# Exploring a minibinder for an NTF2 family protein

The target was a nuclear transport factor 2 (NTF2) family protein from Chloroflexota.

Target sequence: MNEETGVQVVQDLYMAFGRGDLPAILAVLDEEVDWFFNGRSTDIPYAGHYYGHEQMMGFFATVATTCNVLAFGPHEILACGEHVVSMGSERVQVKATGCVFETEWLHLFTIRGDKIVRLREYYDTAAMAKAFRQFQQMPHE

Starting minibinder: MKKVRIDPEDTEKYFKGAPGETPLERAEKFAKNVLKYVRKKLKEADPKDEKLKERYEKLIDLVENN

This is the structural model for those sequences.
């Protein structure tokens, strides 16, 4: 696999996500993809480990029902061998609390062929957990 | 090693839906796509795999009642 293919696969993933196109997202994921979103699931409903397309449907269903993604995108993508590191940012509204948070993120991909076989997502989980927890700064202000 | 820098204005292209589509409309479309795919997988599931079918049915309920 050349590095240009790895970058294109990652870009394809992001564009599919931006369109809300779940079939296209799954199409670039290996059927046994090893996916990790940092954080505790008690703080962030979709945090944790997901393996394969079945569990990935659970991940995306949880995101879709708990959040409105207002903005998202990469700022820089670096490929080295079969690995791709992407850095970017997002702005998200939590549906249950109405809170909006912004975070930079880092995604570490492992690409085999034209598929993502492994992804690690790292976000500002303190900001995310706060947004999910409650309106601690809203009810009295 | 290959490096790609994405200008700020080009970053927005990754999260563009259809012309005129709001972020909320895009989120609703994403939820519909999840529902459609899970219903397809439920139909394709082995009739004897009751735990898998129950899991898909719970996902459908989650999306429909959000």
């Amino acid at each position: 696999m050349n590095e240009e293919t790895g970058v294109q696969v990652v870009q394809d993933l992001y564009m599919a996500f931006g369109r809300g196109d779940l079939p296209a997202i799954l199409a670039v994921l290996d059927e046994e993809v090893d996916w990790f979103f940092n954080g505790r699931s008690t703080d962030i409903p979709y945090a944790g480990h997901y393996y394969g397309h079945e569990q990935m449907m659970g991940f995306f269903a949880t995101v879709a029902t708990t959040c409105n993604v207002l903005a998202f995108g990469p700022h820089e993508i670096l490929a080295c061998g079969e690995h791709v590191v992407s850095m970017g940012s997002e702005r998200v509204q939590v549906k249950a609390t109405g809170c909006v948070f912004e975070t930079e993120w880092l995604h570490l991909f492992t690409i085999r062929g034209d598929k993502i076989v492994r992804l690690r997502e790292y976000y500002d989980t303190a900001a995310m957990a706060k947004a999910f927890r409650q309106f601690q700064q809203m009810p009295h202000e | 090693m290959k490096k790609v820098r994405i200008d700020p204005e080009d970053t927005e292209k990754y999260f563009k839906g259809a012309p005129g589509e709001t972020p909320l409309e895009r989120a609703e479309k994403f939820a519909k796509n999840v529902l459609k795919y899970v219903r397809k997988k439920l139909k394709e599931a082995d009739p004897k795999d009751e735990k898998l079918k129950e899991r898909y049915e719970k996902l459908i309920d989650l999306v429909e009642n959000n």

All structures and binding effects here were computed rather than measured, so experiments might tell a different story.

## 1. Arg26Gln and Tyr37Thr

The Arg26Gln and Tyr37Thr substitutions were predicted to leave affinity about the same. In the binder's second helix, Gln26 preserved arginine's hydrogen bond to the backbone of target Gly18. Tyr37 had lain against the target's hydrophobic Leu22, Leu26 and Met57, while the smaller threonine reached only Leu22, at no apparent overall cost. The starting design remained the current lead.

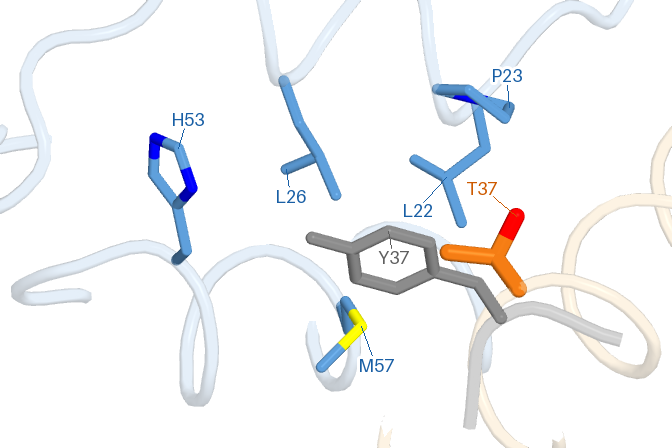
Tyr37Thr near target Leu22, Leu26 and Met57, with the old side chain gray, the new one orange and target residues blue. Throughout, dashed lines are the polar contacts of just the one model drawn; the description keeps to bonds found in a majority of the models.

## 2. Ile6Arg and Tyr14Phe

Once Ile6Arg and Tyr14Phe were introduced, the predicted interaction weakened sharply, and no reliable pose emerged. Ile6, on the binder's strand, had nestled against target Pro74, His75 and Ile77, a setting that probably suits a charge poorly. Binder Tyr14, in the first helix, had hydrogen-bonded to target Gln11, and phenylalanine lacks the hydroxyl for that. Either change could have been responsible, and both were dropped.

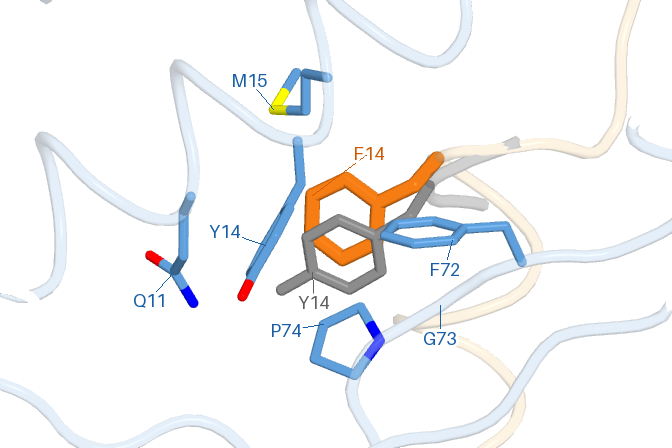
Tyr14Phe beside target Gln11, Tyr14, Met15 and Pro74.

## 3. Arg55Ile

For Arg55Ile, the direction of predicted binding was upward. Arg55, in the binder's third helix, had formed a salt bridge with target Glu54. Isoleucine gave that up but rested against both Glu54 and Gln55, suggesting that covering their carbon atoms mattered more than pairing charges. The second helix also shifted its contacts, with binder Leu24 and Ala27 reaching target Asn68. This variant became the current lead.

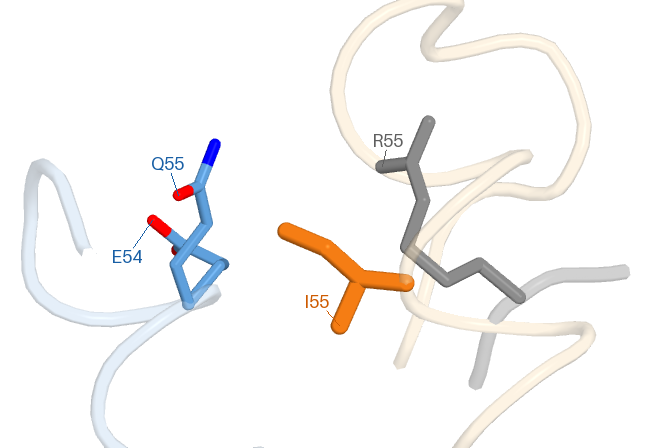
Arg55Ile next to target Glu54 and Gln55.

## 4. Leu24Glu and Tyr37Arg

With Leu24Glu and Tyr37Arg adopted, the binder was expected to hold the target more loosely. Glu24 still met target Asn68, and Arg37 kept tyrosine's contacts with target Leu22, Leu26 and Met57 but lost Pro23. Placing a charge on that greasy patch may have been costly, though the glutamate could also have contributed. Neither was kept.

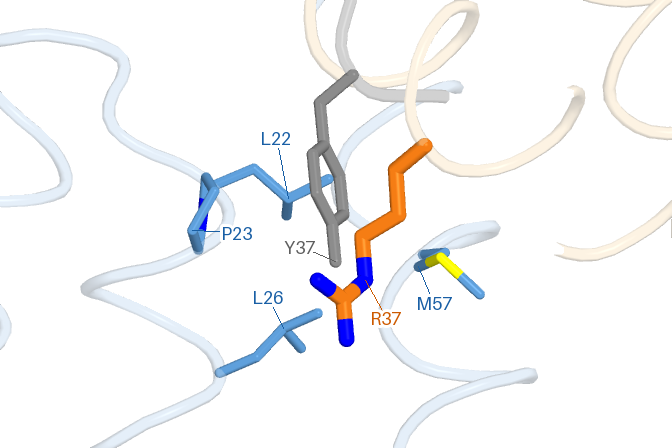
Tyr37Arg against target Leu22, Pro23, Leu26 and Met57.

## 5. Leu35Trp and Asn66Asp

Leu35Trp and Asn66Asp made modelled binding weaker. Binder Leu35, in the second helix, had touched target Ala61 and Thr65, and tryptophan kept the former while hydrogen-bonding to the latter. At the binder's C-terminus, aspartate only grazed Thr65, where asparagine had sat snugly. The new hydrogen bond was not enough to carry the pair, and the lead stood.

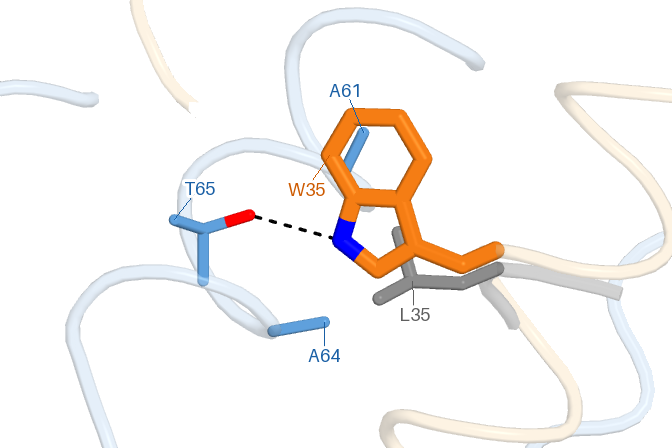
Leu35Trp near target Ala61, Ala64 and Thr65.

## 6. Lys2Arg and Tyr14Ala

The Lys2Arg, Tyr14Ala form of the binder was predicted to grip the target less tightly. Arg2 kept the strand's backbone pairing with target Ala79 but lost lysine's salt bridge to Glu4 and backbone hydrogen bond to Glu3. Ala14 gave up the hydrogen bond to target Gln11 and the ring's packing on target Tyr14, Met15 and Pro74, plausibly leaving that surface poorly covered. Both were discarded.

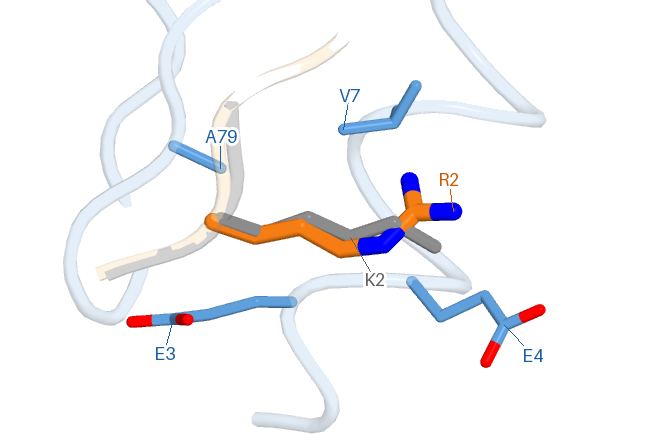
Lys2Arg beside target Glu3, Glu4, Val7 and Ala79.

## 7. Lys58Leu

The Lys58Leu substitution compromised predicted affinity and was not retained. Neither side chain at this third-helix position touched the target consistently, so the contacts did not explain the decline. An effect on the binder's own fold was one possibility.

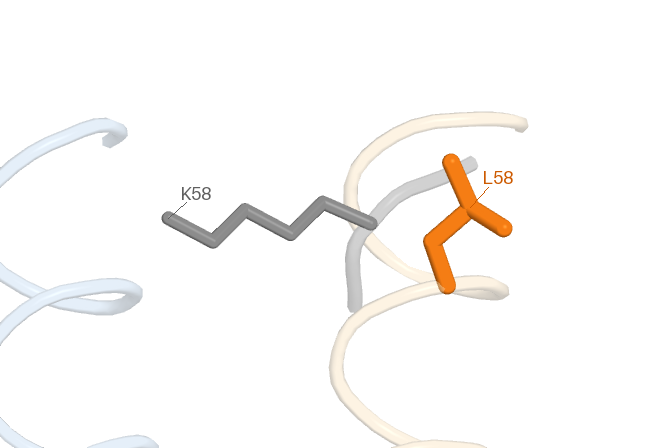
Lys58Leu, with the old binder overlaid on the new pose and no target residue close enough to draw.

## 8. Lys3Ile and Ala31Lys

Once Lys3Ile and Ala31Lys were introduced, the modelled interaction strengthened. Ile3 surrendered a salt bridge with target Glu76 but stayed against Leu78. Its branched, hydrophobic side chain is well suited to a strand and to a leucine neighbor. In the second helix, Lys31 kept alanine's contact with target Ala64, despite approaching the like charge of target Lys95. The credit could not be divided, and both entered the current lead.

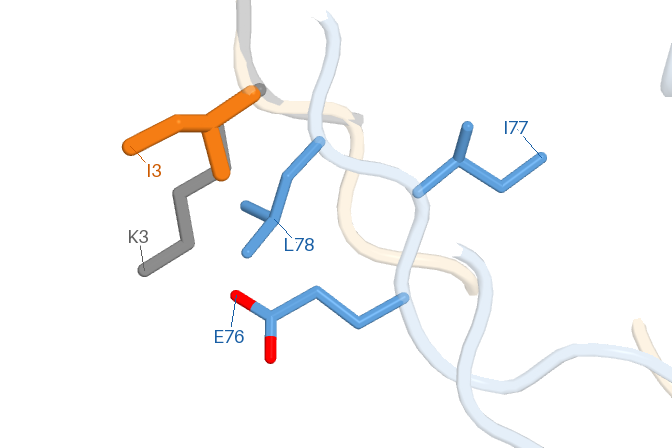
Lys3Ile alongside target Glu76, Ile77 and Leu78.

## 9. Lys2Arg and Phe15Val

With Lys2Arg and Phe15Val, predicted binding moved downward. This time Arg2 reproduced lysine's contacts, including the salt bridge to target Glu4. Binder Phe15, in a loop, had spread across target Val69, Leu70 and Ala71, whereas valine met only Phe72. That smaller footprint was a plausible cause, although it was not tested alone. The lead was unchanged.

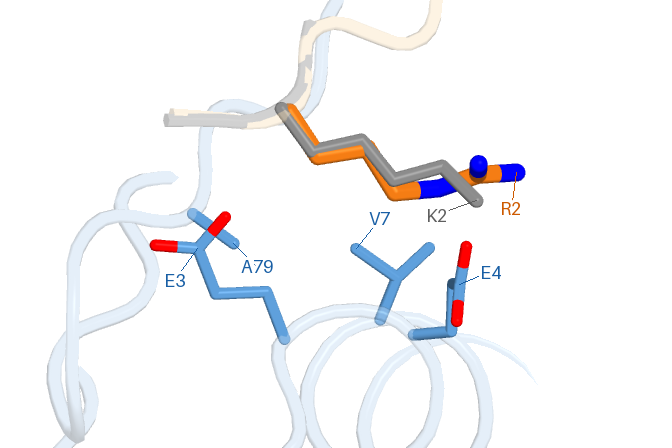
Lys2Arg near target Glu3, Glu4, Val7 and Ala79.

## 10. Ala45Leu

With Ala45Leu adopted, the binder was expected to bind about as before. Neither alanine nor leucine at this loop position made lasting contact with the target, so the extra hydrophobic bulk apparently had nothing to engage. The current lead kept its alanine.

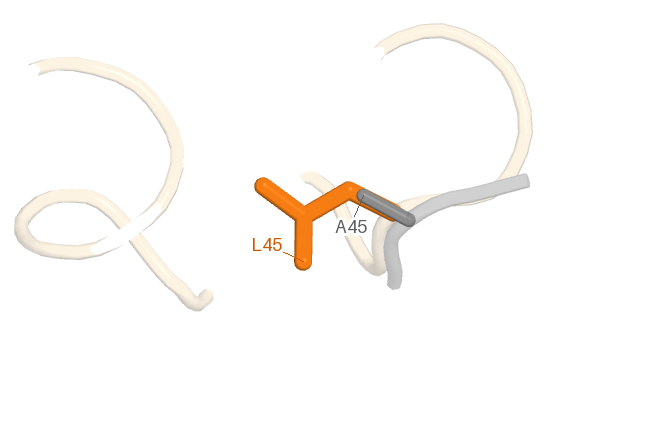
Ala45Leu, with no target residue near enough to be shown.

## 11. Arg5Ile and Asn66Arg

Arg5Ile and Asn66Arg made predicted binding weaker. On the binder's strand, Ile5 still leaned on target Glu76 but could not replace arginine's salt bridge, while Arg66 touched target Thr65 as asparagine had. With Lys3 already gone, Glu76 may have needed its remaining charged partner. That was only an inference from a paired change, and neither substitution was kept.

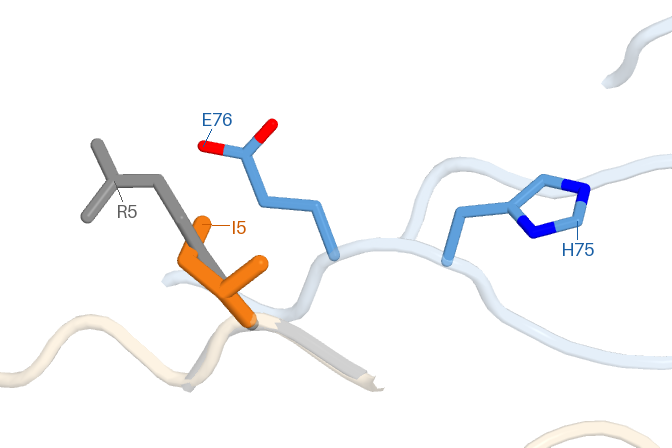
Arg5Ile beside target His75 and Glu76.

## 12. Tyr37Ile

The Tyr37Ile form gripped the target far less tightly in the model and was rejected. Isoleucine retained target Leu22, Pro23 and Met57 but fell short of Leu26, and binder Leu24 and Ala27 lost target Asn68. Lost reach could not be the whole explanation, because the even smaller threonine had been tolerated in variant 1, albeit alongside Arg26Gln and in an earlier lead.

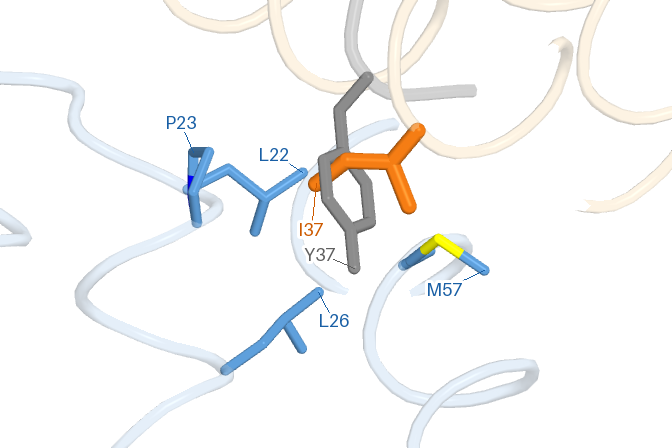
Tyr37Ile facing target Leu22, Pro23, Leu26 and Met57.

## 13. Ile3Lys and Tyr56Val

The Ile3Lys and Tyr56Val substitutions lowered computed affinity. Lys3 recovered its salt bridge with target Glu76 and still touched Leu78. In the third helix, Tyr56 had covered target Glu54 and Met57, while valine merely brushed Met57. The result was consistent with a preference for isoleucine at position 3, but valine, a poor helix former, could also have been responsible. The lead stayed.

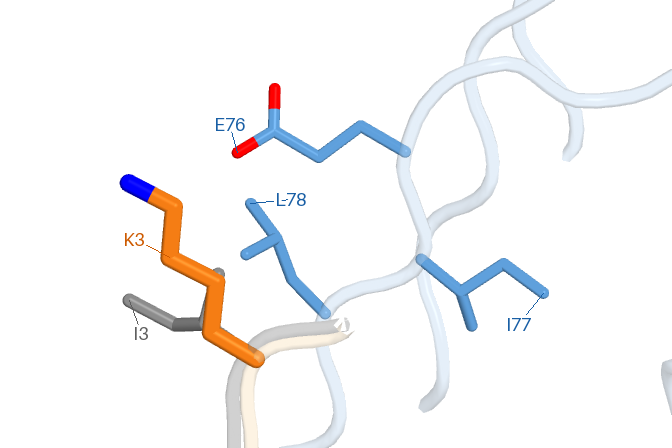
Ile3Lys alongside target Glu76, Ile77 and Leu78.

## 14. Lys2Leu and Val4Ile

Once Lys2Leu and Val4Ile were introduced, the predicted interaction weakened drastically, leaving no trustworthy pose. Both positions had paired with the target's backbone, Lys2 at Ala79 and Val4 at Ile77. Leucine could not supply lysine's salt bridge to target Glu4, and isoleucine may have been too large where valine had met target Val7. Both were set aside.

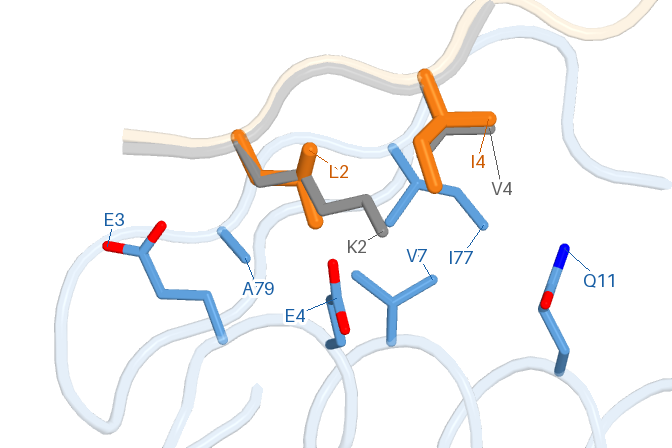
Lys2Leu and Val4Ile near target Glu3, Glu4, Val7, Ile77 and Ala79.

## 15. Ala45Leu and Tyr56Arg

For Ala45Leu with Tyr56Arg, predicted binding moved upward. Leu45 only skimmed target Glu54, and Arg56 made no persistent target contact, abandoning tyrosine's packing on Glu54 and Met57. These contacts did not explain the gain. Since Ala45Leu alone had been neutral, the arginine or the combination probably mattered, perhaps through a looser attraction to acidic Glu54. Both joined the current lead.

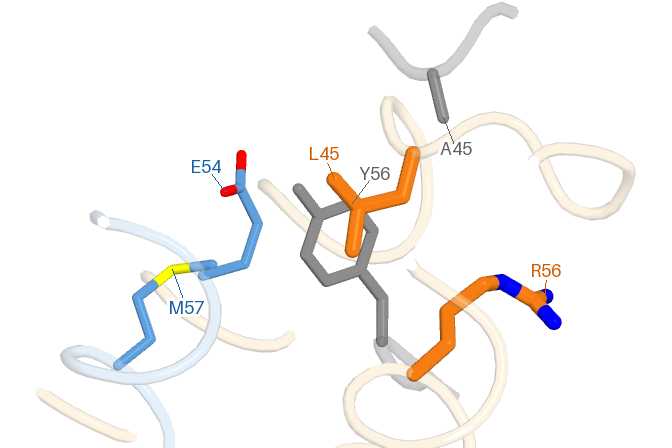
Tyr56Arg and Ala45Leu near target Glu54 and Met57.

## 16. Phe15His and Lys31Tyr

With Phe15His and Lys31Tyr adopted, the binder was predicted to bind much as before. His15 kept target Ala71 and Phe72 but lost Phe17, Gly18 and Val69. Tyr31 removed the like-charge pairing with target Lys95 and extended from target Ala64 to Thr65. A loss and a gain may have cancelled, or neither mattered much. The lead was not replaced.

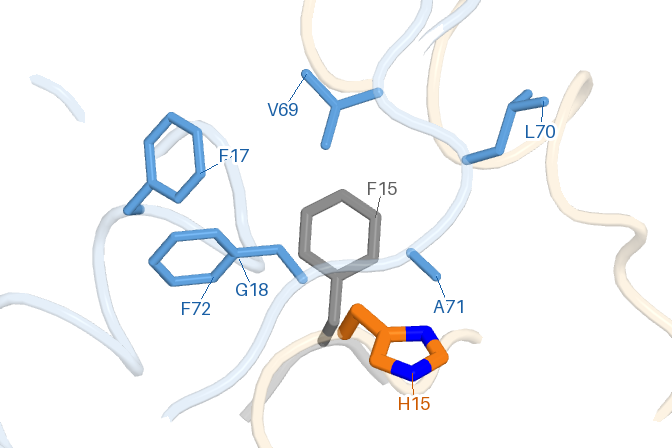
Phe15His among target Phe17, Gly18, Val69, Ala71 and Phe72.

## 17. Asn33Asp and Leu45Ala

Asn33Asp and Leu45Ala made computed binding weaker. Asn33, in the second helix, had lightly touched target Arg19 and Gly20, and aspartate grazed only Gly20, forming no salt bridge with the arginine. Ala45 lost leucine's glancing contact with target Glu54. Such marginal contacts offered little explanation, and both changes were dropped.

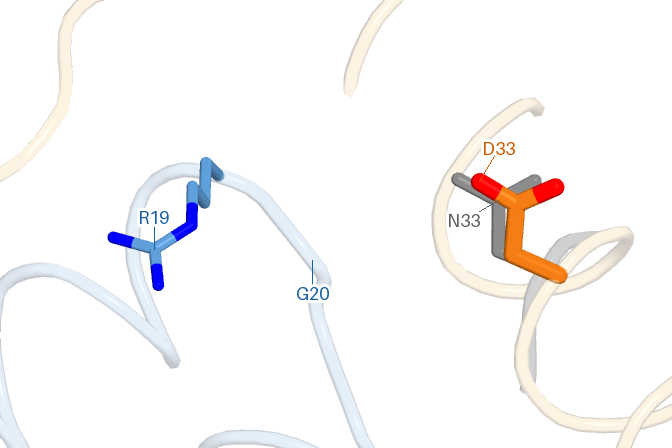
Asn33Asp near target Arg19 and Gly20.

## 18. Val4Phe and Thr11Tyr

The Val4Phe, Thr11Tyr form was predicted to grip the target far less tightly, and its pose shifted. Thr11, in the first helix, had fitted against target Gly73 and His75 and hydrogen-bonded to the Pro74 backbone, whereas tyrosine found no stable contact. Phe4 kept its backbone pairing with target Ile77, but the binder's first two residues lost their hydrogen bonds to target Glu3. Either ring may have been too bulky, and neither was kept.

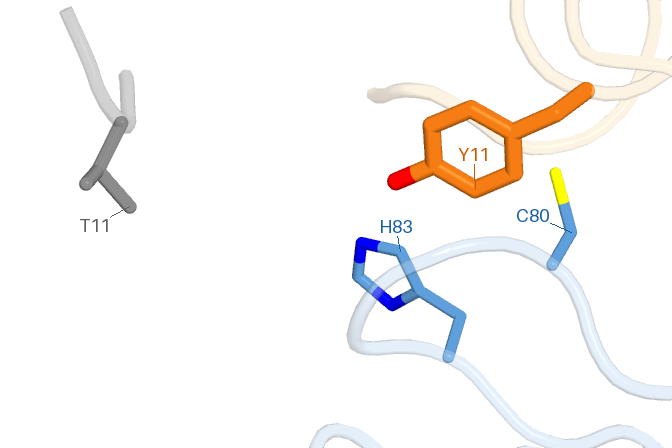
Thr11Tyr with target Cys80 and His83, the old binder overlaid on the new pose.

## 19. Met1Arg and Pro23Trp

The Met1Arg and Pro23Trp substitutions reduced predicted affinity. Arg1 preserved the backbone hydrogen bond to target Glu3, and Trp23 rested on target Leu70 as proline had. However, neighboring binder Leu24 lost target Asn68 and Leu70, hinting that the large ring disturbed this end of the second helix. The current lead remained.

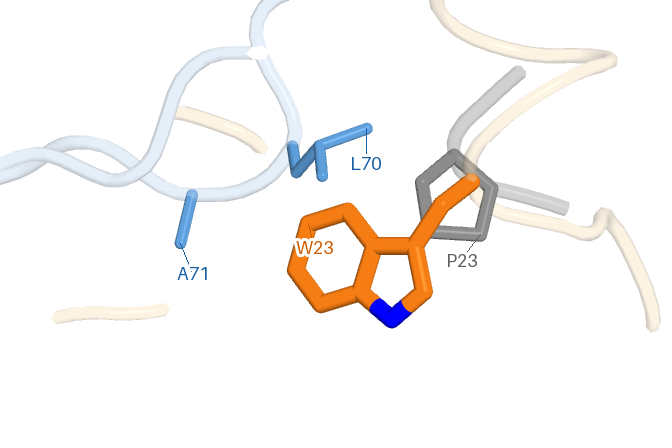
Pro23Trp beside target Leu70 and Ala71.

## The resulting design

Variant 15 was the best overall, with far better predicted binding than the start. It carried Lys3Ile, Ala31Lys, Ala45Leu, Arg55Ile and Tyr56Arg.

Final sequence: MKIVRIDPEDTEKYFKGAPGETPLERAEKFKKNVLKYVRKKLKELDPKDEKLKEIREKLIDLVENN

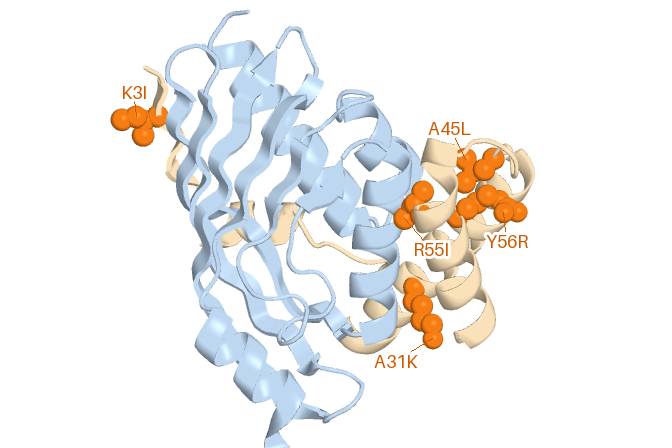
The final complex, with the target pale blue, the binder pale orange and side chains that differ from the start as orange spheres.

## What this target wants

The predictions favored a binder strand paired with the target's backbone at His75, Ile77 and Ala79. Along it, the preferred design placed Lys2 by target Glu4, a compact Val4, hydrophobic Ile3 and Ile6 against target Leu78 and Ile77, and Arg5 opposite target Glu76. Beyond the strand, it kept a small, hydrogen-bonding Thr11, a Tyr14 reaching target Gln11 and a ring at position 15. Most of these preferences came from paired substitutions and remain tentative.

On the helices, the clearest evidence favored binder Tyr37 over isoleucine on the target's Leu22, Leu26 and Met57 patch, and Ile55 over a salt-bridging arginine at target Glu54. Binder Leu24, Phe30 and Val34 supplied further hydrophobic contact.

The predictions argued against extra bulk at binder positions 4 and 11, charge at 6 or 37, and loss of the positive charge at 2 or 5. They also cautioned against judging by contacts alone, since Lys58 and the Leu45 and Arg56 pair were favored while making little or no contact with the target.